# Mutating a minibinder against a Brevibacillus DUF4362 protein

The target is a DUF4362 domain-containing protein from Brevibacillus.

Target sequence: MSTYTTTHLGLHTWAGTDQVSRLEFNENFAAIDAALGNYRRQIDVTSKDAKGIYTVVNYKRGDGTLYMKSTLSGGTSPNYTTDTWRFYDASGATVIKTITWTLTYDTDGNVIDAVPAVS

Starting binder sequence: SQIKAVKEYIKELKRKAKRAKKLIEKNKKKEKKPPENFLYLHYKLVYEDLLEEIEGSEKFLKSLQ

The two are predicted to dock like this:
């Protein structure tokens, strides 16, 4: 049984006194394979703001289920300071992980820093 | 054996990390404002986690030997 998890995907990691299991290896591989998937990007066209920025984008699995939803918020368009990534279970209905990005811009509007926080 | 299983696990992790790196490069052409480059950032995070997992698994393997 694992003692630790990795920062972003929550992969099992073992301390020296732990015993590994095939179940935990398989859970890690499933999480990695899902995260390396080929997703269909689907812009939510109703999320277009006054400056033409789409603030909601969906990423769907090959079977059409929702894998991840990105939502921009905070700051002032077009320089949104928060990008919230919500990851969904296999059904596409329940949020199982959230990554919140804090974005910093230079005076020309370029992103110069992007800091993730997993919850 | 547990040692053999962990060695095979690490080998597969390295293969998956190589795939993640290719996906980063595929999406790297120009860094753009959100929402335009979400895949680039996403695959970078996955790659960083894979490196973290490989490092932890190699330390664990060393503790078994």
């Amino acid at each position: 049984m694992s003692t630790y998890t990795t920062t972003h995907l929550g992969l099992h990691t073992w301390a020296g006194t732990d015993q590994v299991s095939r179940l935990e290896f398989n859970e890690n591989f499933a999480a990695i394979d899902a995260a390396l998937g080929n997703y269909r990007r689907q812009i939510d066209v109703t999320s277009k703001d006054a400056k033409g920025i789409y603030t909601v984008v969906n990423y769907k699995r090959g079977d059409g289920t929702l894998y991840m939803k990105s939502t921009l918020s905070g700051g002032t368009s077009p320089n949104y300071t928060t990008d919230t990534w919500r990851f969904y279970d296999a059904s596409g209905a329940t949020v199982i992980k959230t990554i919140t990005w804090t974005l910093t811009y230079d005076t020309d509007g370029n992103v110069i820093d992007a800091v993730p926080a997993v919850s | 054996s547990q040692i053999k299983a962990v060695k095979e696990y690490i080998k597969e992790l390295k293969r998956k990390a190589k795939r993640a790196k290719k996906l980063i490069e595929k999406n790297k052409k120009k860094e753009k404002k959100p929402p335009e480059n979400f895949l680039y950032l996403h695959y970078k995070l996955v790659y960083e986690d894979l490196l973290e997992e490989i490092e932890g698994s190699e330390k664990f393997l060393k503790s078994l030997q």

Every structure and binding effect described here is computed, not measured.

## Trial 1: Ala5Ser

Q: Binder Ala5, in helix 1, only grazes target Phe25. What does serine do here?

A: The mutation is predicted to be neutral, so the starting design remains the template, the design on which mutations are made. Ser5 also just brushes Phe25, and its hydroxyl finds no target partner.

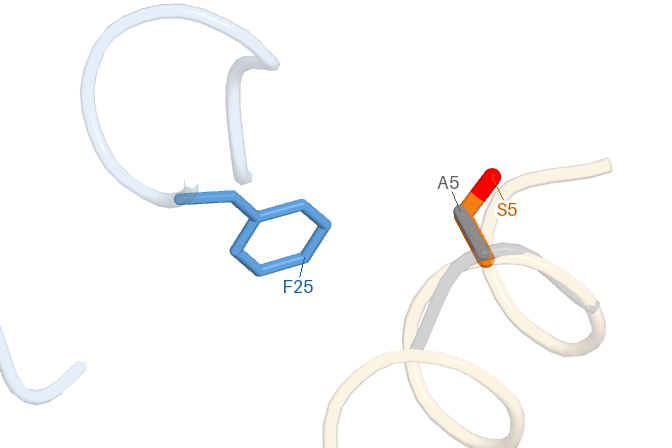
Ala5Ser beside target Phe25, with the old side chain gray, the new one orange and target residues blue. The close-ups each come from a single predicted structure, whose polar contacts are dashed; only those that persist from model to model count as bonds in the text.

## Trial 2: Gln2Asp

Q: Binder Gln2, in helix 1, rests on target Val20 and hydrogen-bonds to its backbone. How does aspartate compare?

A: The two are level by the score, and the template stays. Asp2 keeps the contact without the hydrogen bond, suggesting that this bond contributes little.

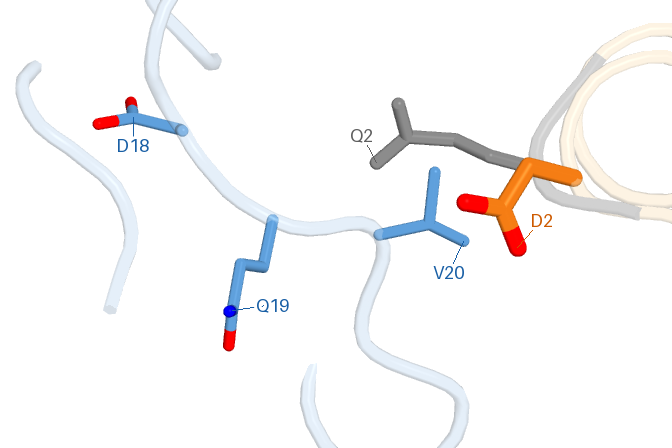
Gln2Asp near target Asp18, Gln19 and Val20.

## Trial 3: Arg19Lys

Q: In helix 1, binder Arg19 touches target Leu36 and hydrogen-bonds to its backbone. What if lysine carries the charge instead?

A: Neither gain nor loss is predicted, and Arg19 is kept. The shorter lysine hardly reaches Leu36, so this contact looks dispensable.

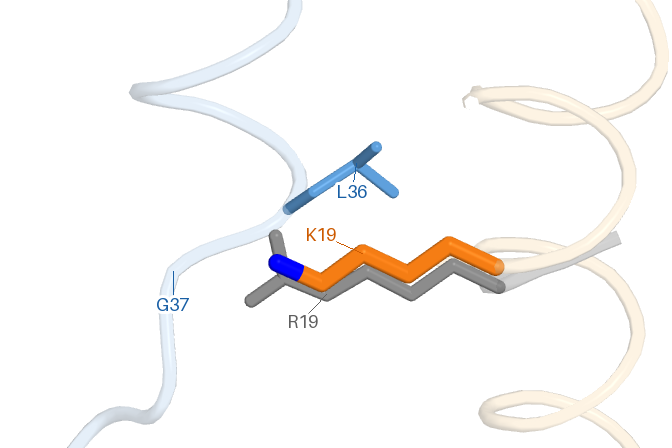
Arg19Lys with target Leu36 and Gly37.

## Trial 4: Tyr9Ser

Q: Binder Tyr9, in helix 1, lies against target Trp14, Phe25 and Phe29 and hydrogen-bonds to Asn28. What happens when it shrinks to serine?

A: The change is predicted to be neutral and is not adopted. Ser9 reaches only Phe25. New contacts from binder Ala5, Leu13 and Lys16 may make up for the missing ring.

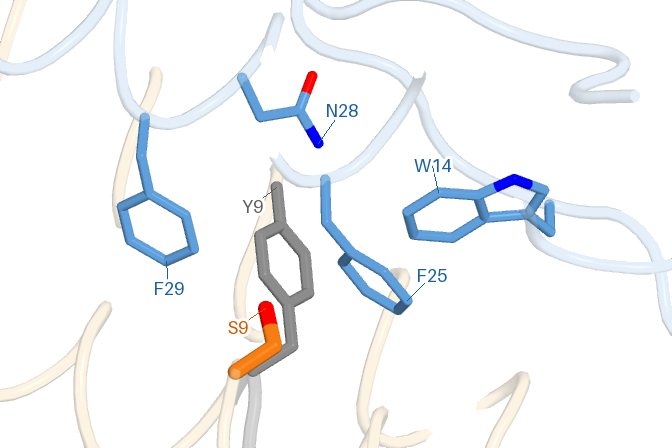
Tyr9Ser among target Trp14, Phe25, Asn28 and Phe29.

## Trial 5: Ala5Leu and Asp49Leu

Q: Binder Ala5 skims target Phe25, while binder Asp49, in helix 2, hydrogen-bonds to target Thr6 and the backbone from Thr7 to Leu9. What if both become leucine?

A: The pair ties with the template, which stands. Leu5 reaches target Val20 and Arg22, while Leu49 touches His8 and Leu9 without hydrogen bonds. Added packing may offset the lost bonds, but the effects cannot be separated.

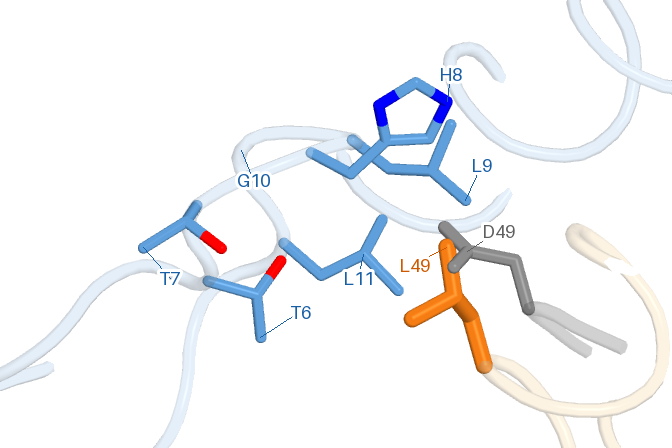
Asp49Leu along target residues Thr6 to Leu11.

## Trial 6: Leu45Tyr and Ser63Tyr

Q: In binder helix 2, Leu45 meets target His8, Trp101 and Pro116, and Ser63 scarcely reaches target Gly16. How do two tyrosines fare?

A: Together they are predicted to be neutral, and neither is kept. Tyr45 retains only His8, while Tyr63 settles against Gly16, so one change could be masking the other.

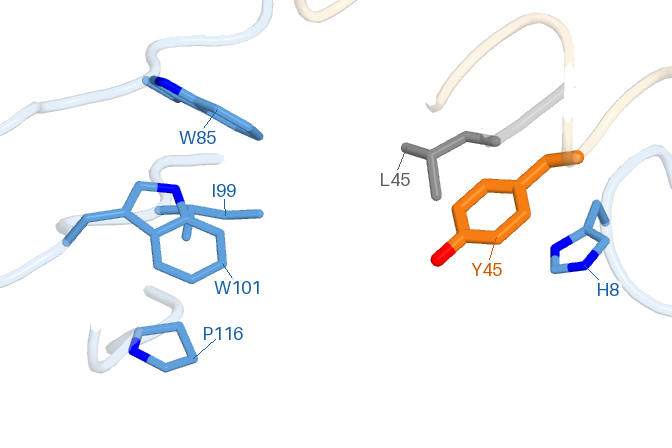
Leu45Tyr with target His8, Trp85, Ile99, Trp101 and Pro116.

## Trial 7: Glu52Gln

Q: Binder Glu52, in helix 2, touches target Thr6 and hydrogen-bonds to the side chain and backbone of Thr7. Does an uncharged glutamine change anything?

A: Not appreciably by the score, so Glu52 stays. Gln52 makes the same contacts, which suggests they do not require a negative charge.

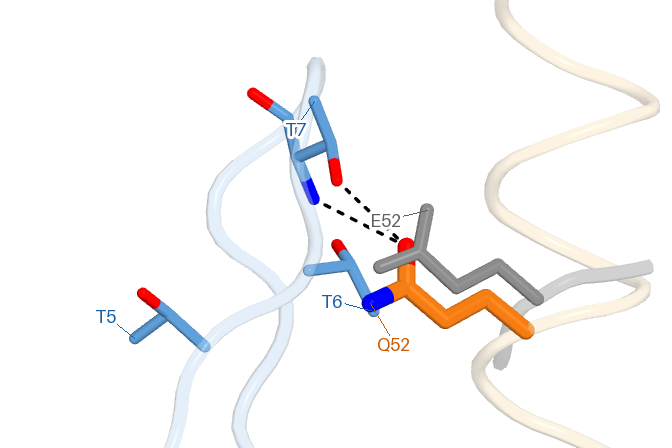
Glu52Gln beside target Thr5, Thr6 and Thr7.

## Trial 8: Gln2Glu and Lys16Tyr

Q: Binder Gln2 hydrogen-bonds to target Val20. Binder Lys16, also in helix 1, lies across target Phe29 and Ile32 and forms a salt bridge with Asp33. What do glutamate and tyrosine do in their places?

A: The predicted effect is neutral, leaving the template unchanged. Glu2 touches Val20 but drops the bond. Tyr16 keeps the nonpolar contacts, adds target Leu36 and replaces the salt bridge with a hydrogen bond, perhaps an even trade.

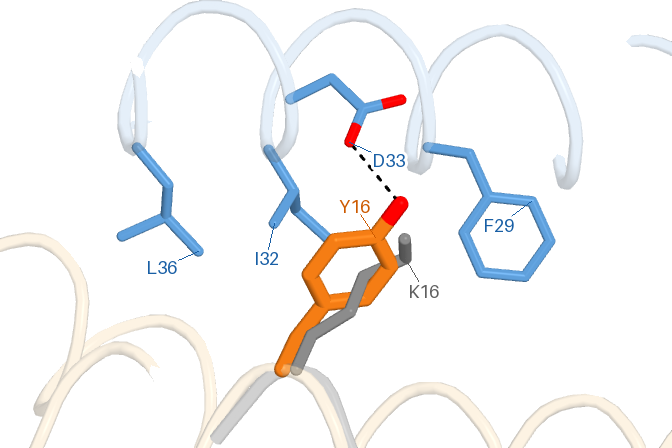
Lys16Tyr against target Phe29, Ile32, Asp33 and Leu36.

## Trial 9: Leu41Arg

Q: Binder Leu41, in helix 2, sits against target Trp85 and Trp101. What comes of putting arginine there?

A: The mutation is predicted to be beneficial and enters the template. Arg41 keeps both tryptophan contacts and adds a salt bridge to target Asp83. Its long stem probably stands in for leucine while its charged tip reaches the acid. Elsewhere, binder Asp49 gains a hydrogen bond to target His8.

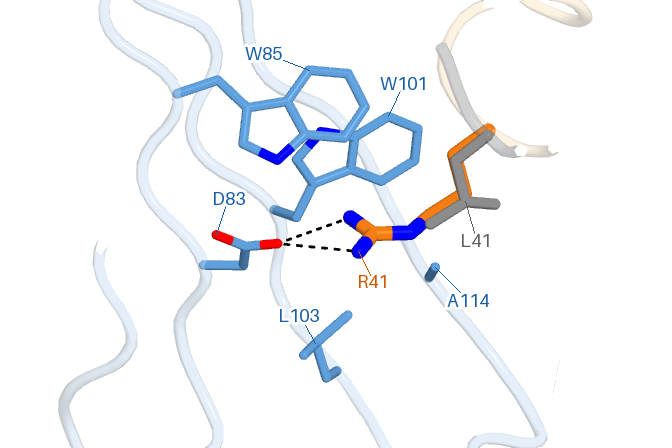
Leu41Arg with target Asp83, Trp85, Trp101, Leu103 and Ala114.

## Trial 10: Arg41Trp

Q: Binder Arg41 now engages target Asp83, Trp85 and Trp101. How does tryptophan compare?

A: It is inferior by the score, so Arg41 remains. Trp41 touches both target rings but cannot form the salt bridge, and the binder's loop loses contacts, including a backbone hydrogen bond to target Val111. Since leucine and tryptophan both trail arginine, charge pairing is the likely advantage.

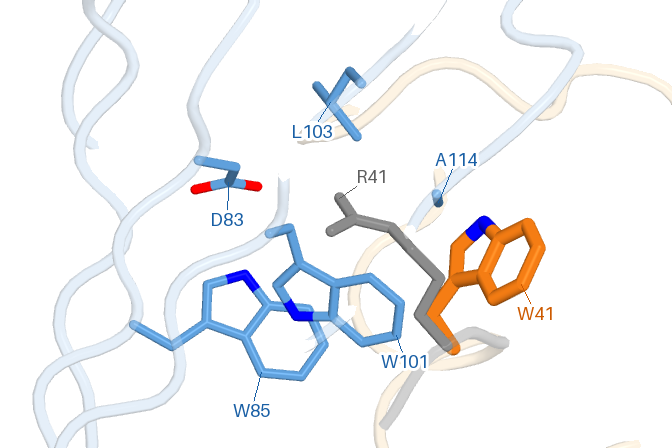
Arg41Trp near target Asp83, Trp85 and Trp101.

## Trial 11: Val46Thr

Q: Binder Val46, in helix 2, nestles among target Leu9, Ala35 and Leu36. What does the more polar threonine do?

A: It is predicted to be neutral and is set aside. Thr46 loses Leu9 but holds Ala35 and Leu36, probably because it shares valine's branched shape.

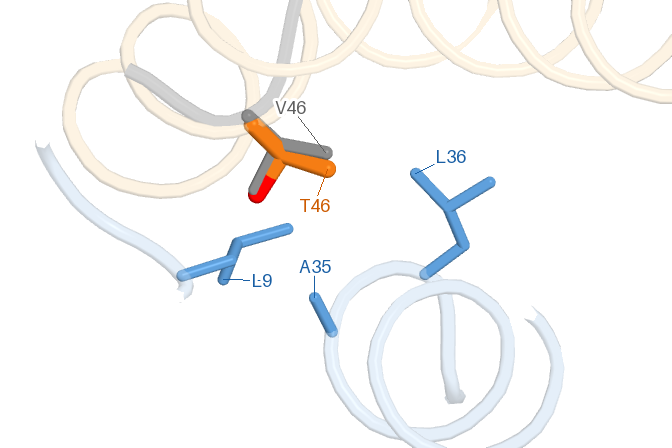
Val46Thr among target Leu9, Ala35 and Leu36.

## Trial 12: Leu39Tyr

Q: Binder Leu39, in helix 2, has no consistent target contact in this template. What happens with tyrosine?

A: Tyrosine is predicted to stabilize the complex and is carried forward. It touches target Asn38 and Tyr59, and hydrogen-bonds to Asn38 and the backbone of the target's own Tyr39. Greater reach and a polar tip apparently put an idle position to work.

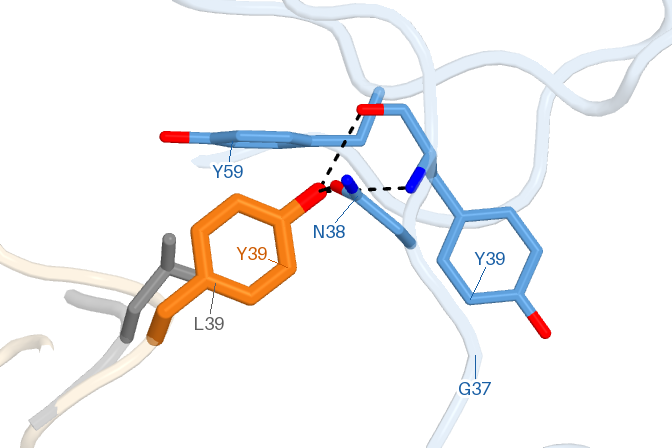
Binder Leu39Tyr with target Gly37, Asn38, Tyr39 and Tyr59.

## Trial 13: Lys16Tyr

Q: Binder Lys16 still contacts target Phe29 and Ile32 and pairs with Asp33. What does tyrosine do as a lone mutation?

A: It matches the template by the score, and lysine stays. Tyr16 again adds target Leu36 and hydrogen-bonds to Asp33, so broader packing seems to balance the lost salt bridge.

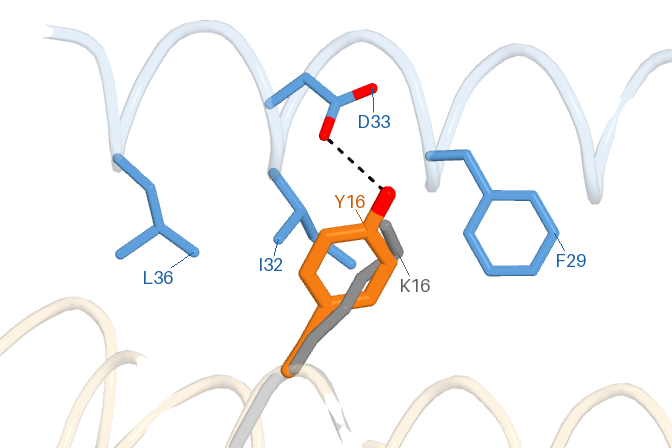
Lys16Tyr beside target Phe29, Ile32, Asp33 and Leu36.

## Trial 14: Glu52Phe and Glu53Arg

Q: Binder Glu52 hydrogen-bonds to target Thr7. Its helix neighbor Glu53 touches target Leu11 and hydrogen-bonds to Thr13 and Asn28. What if they become phenylalanine and arginine?

A: The result is a large predicted loss, and both glutamates stay. The variant cannot be placed reliably on the target, so its contacts are unknown. Removing one polar group and reversing the neighboring charge plausibly disrupts the hydrogen bonding, but neither mutation can be blamed alone.

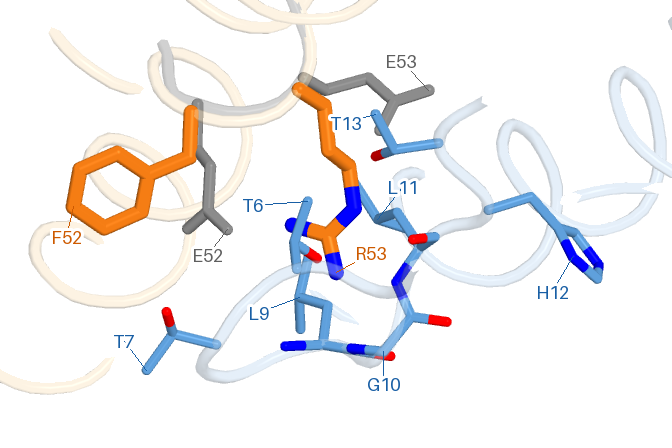
Glu52Phe and Glu53Arg laid onto the template's pose, near target Thr6, Thr7 and Leu9 to Thr13.

## Trial 15: Lys26Glu and His42Gln

Q: Binder Lys26, in helix 1, makes no lasting target contact. Binder His42, in helix 2, touches target Trp85 and Phe87 and hydrogen-bonds to the Ala35 backbone. How do glutamate and glutamine fare in their places?

A: The pair brings a predicted gain, and both join the template. Gln42 preserves histidine's contacts and adds a hydrogen bond to target Tyr67, while Glu26 remains unengaged. Binder Pro35 also gains a backbone hydrogen bond to target Tyr59. The contacts hint at Gln42, but the charge reversal at position 26 could contribute too.

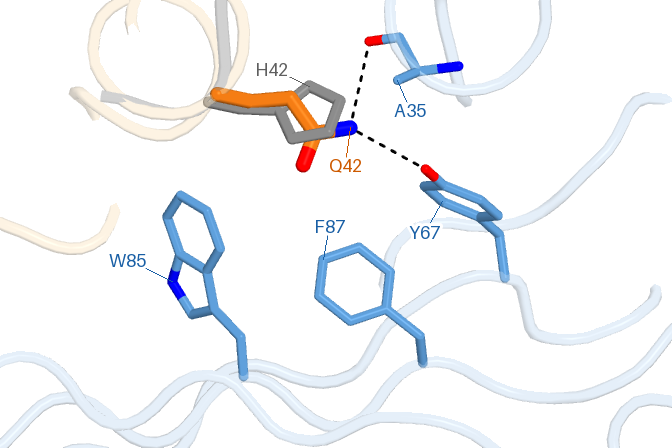
His42Gln with target Ala35, Tyr67, Trp85 and Phe87.

## Trial 16: Asp49Glu

Q: Binder Asp49 hydrogen-bonds to target Thr6, His8 and the backbone of His8 and Leu9. What does the longer glutamate change?

A: It is predicted to be neutral, so aspartate is retained. Glu49 bonds to the same stretch, trading the His8 side chain for the target Thr7 backbone, while binder Glu52 loses its bonds to Thr7. The network seems to rearrange without net benefit.

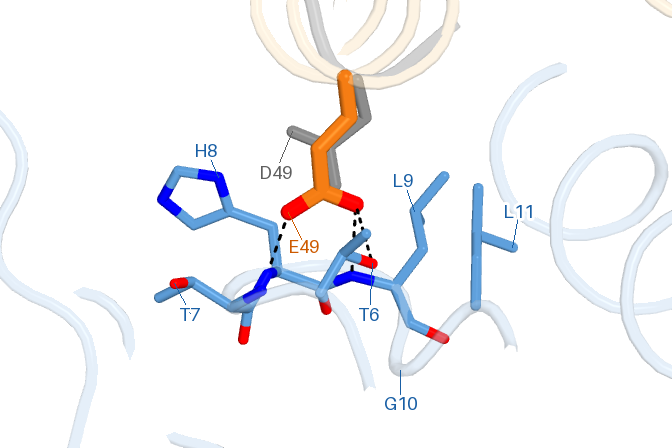
Asp49Glu along target residues Thr6 to Leu11.

## Trial 17: Leu45His

Q: Binder Leu45 rests against target His8, Trp101 and Pro116. How does histidine do there?

A: It is predicted to destabilize the complex severely and is discarded. His45 touches the same residues and nearby hydrogen bonds merely shuffle, so the contacts do not explain the loss. Burying a polar ring against Trp101 and Pro116 may be costly, whereas the tyrosine in trial 6 did not sit against them.

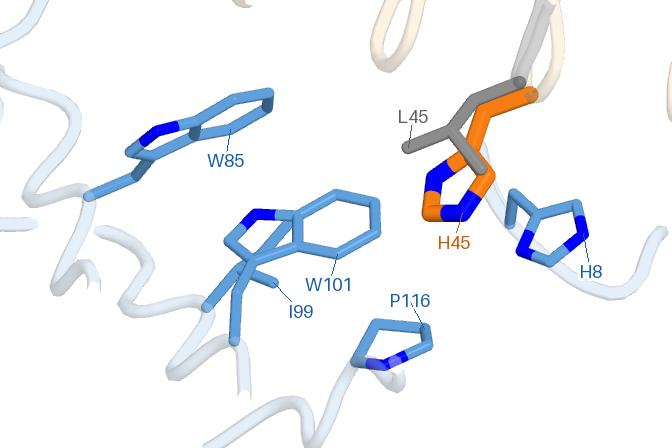
Leu45His among target His8, Trp85, Ile99, Trp101 and Pro116.

## Trial 18: Phe60Leu

Q: Binder Phe60, late in helix 2, covers target Trp14, Ala15, Gly16 and Val20. What follows from swapping it for leucine?

A: The designs are comparable by the score, and Phe60 stays. Leu60 reaches only Gly16, suggesting that the ring's wider coverage adds little.

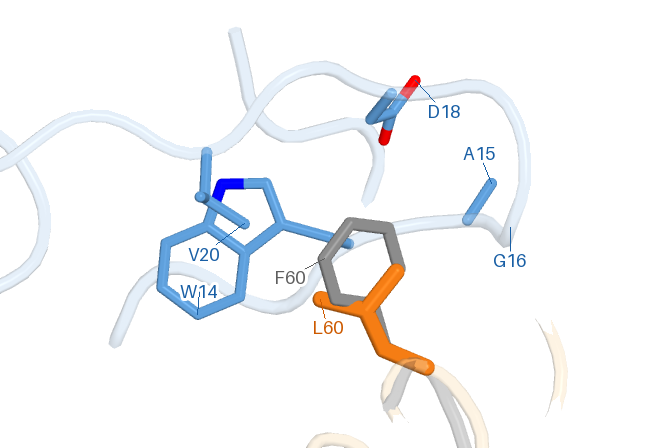
Phe60Leu near target Trp14, Ala15, Gly16, Asp18 and Val20.

## Trial 19: Glu53Gln

Q: Binder Glu53 touches target Leu11 and hydrogen-bonds to Thr13 and Asn28. What happens when its acid becomes glutamine's amide?

A: The mutation is predicted to be deleterious and is not kept. Gln53 still touches Leu11 but exchanges both hydrogen bonds for one to the backbone of target His12. The site probably prefers a carboxylate, whose two oxygens can both accept hydrogen bonds.

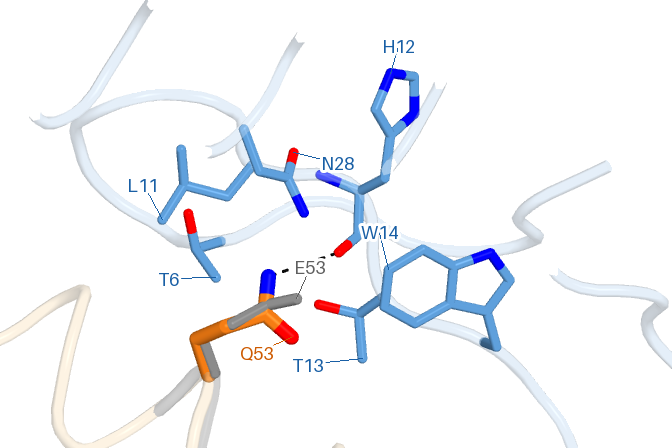
Glu53Gln with target Leu11, His12, Thr13 and Asn28.

## What this target wants from a binder

The best design carries Lys26Glu, Leu39Tyr, Leu41Arg and His42Gln. It is far superior to the start by the score, and its interface is predicted with confidence.

Final binder sequence: SQIKAVKEYIKELKRKAKRAKKLIEENKKKEKKPPENFYYRQYKLVYEDLLEEIEGSEKFLKSLQ

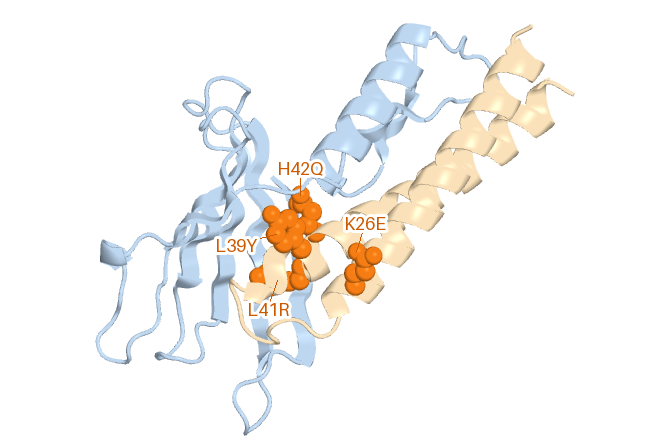
The final complex, with the target pale blue, the binder pale orange and side chains that differ from the start as orange spheres.

The predictions favor a binder whose helix 2 combines packing with well-placed polar tips. They favor arginine at 41, lying on target Trp85 and Trp101 while pairing with Asp83, and tyrosine at 39, reaching the target loop around Asn38. Glutamine at 42, which bonds to target Tyr67, is favored too, though it was tested only alongside Glu26.

Further along that helix, the predictions favor keeping nonpolar Leu45 and the carboxylate of Glu53. They argue against tryptophan at 41, histidine at 45, glutamine at 53, and Glu52Phe combined with Glu53Arg. The helix 1 contact positions tested, along with binder positions 46, 49 and 60, appear more forgiving: the mutations tried there bring no clear predicted gain or loss.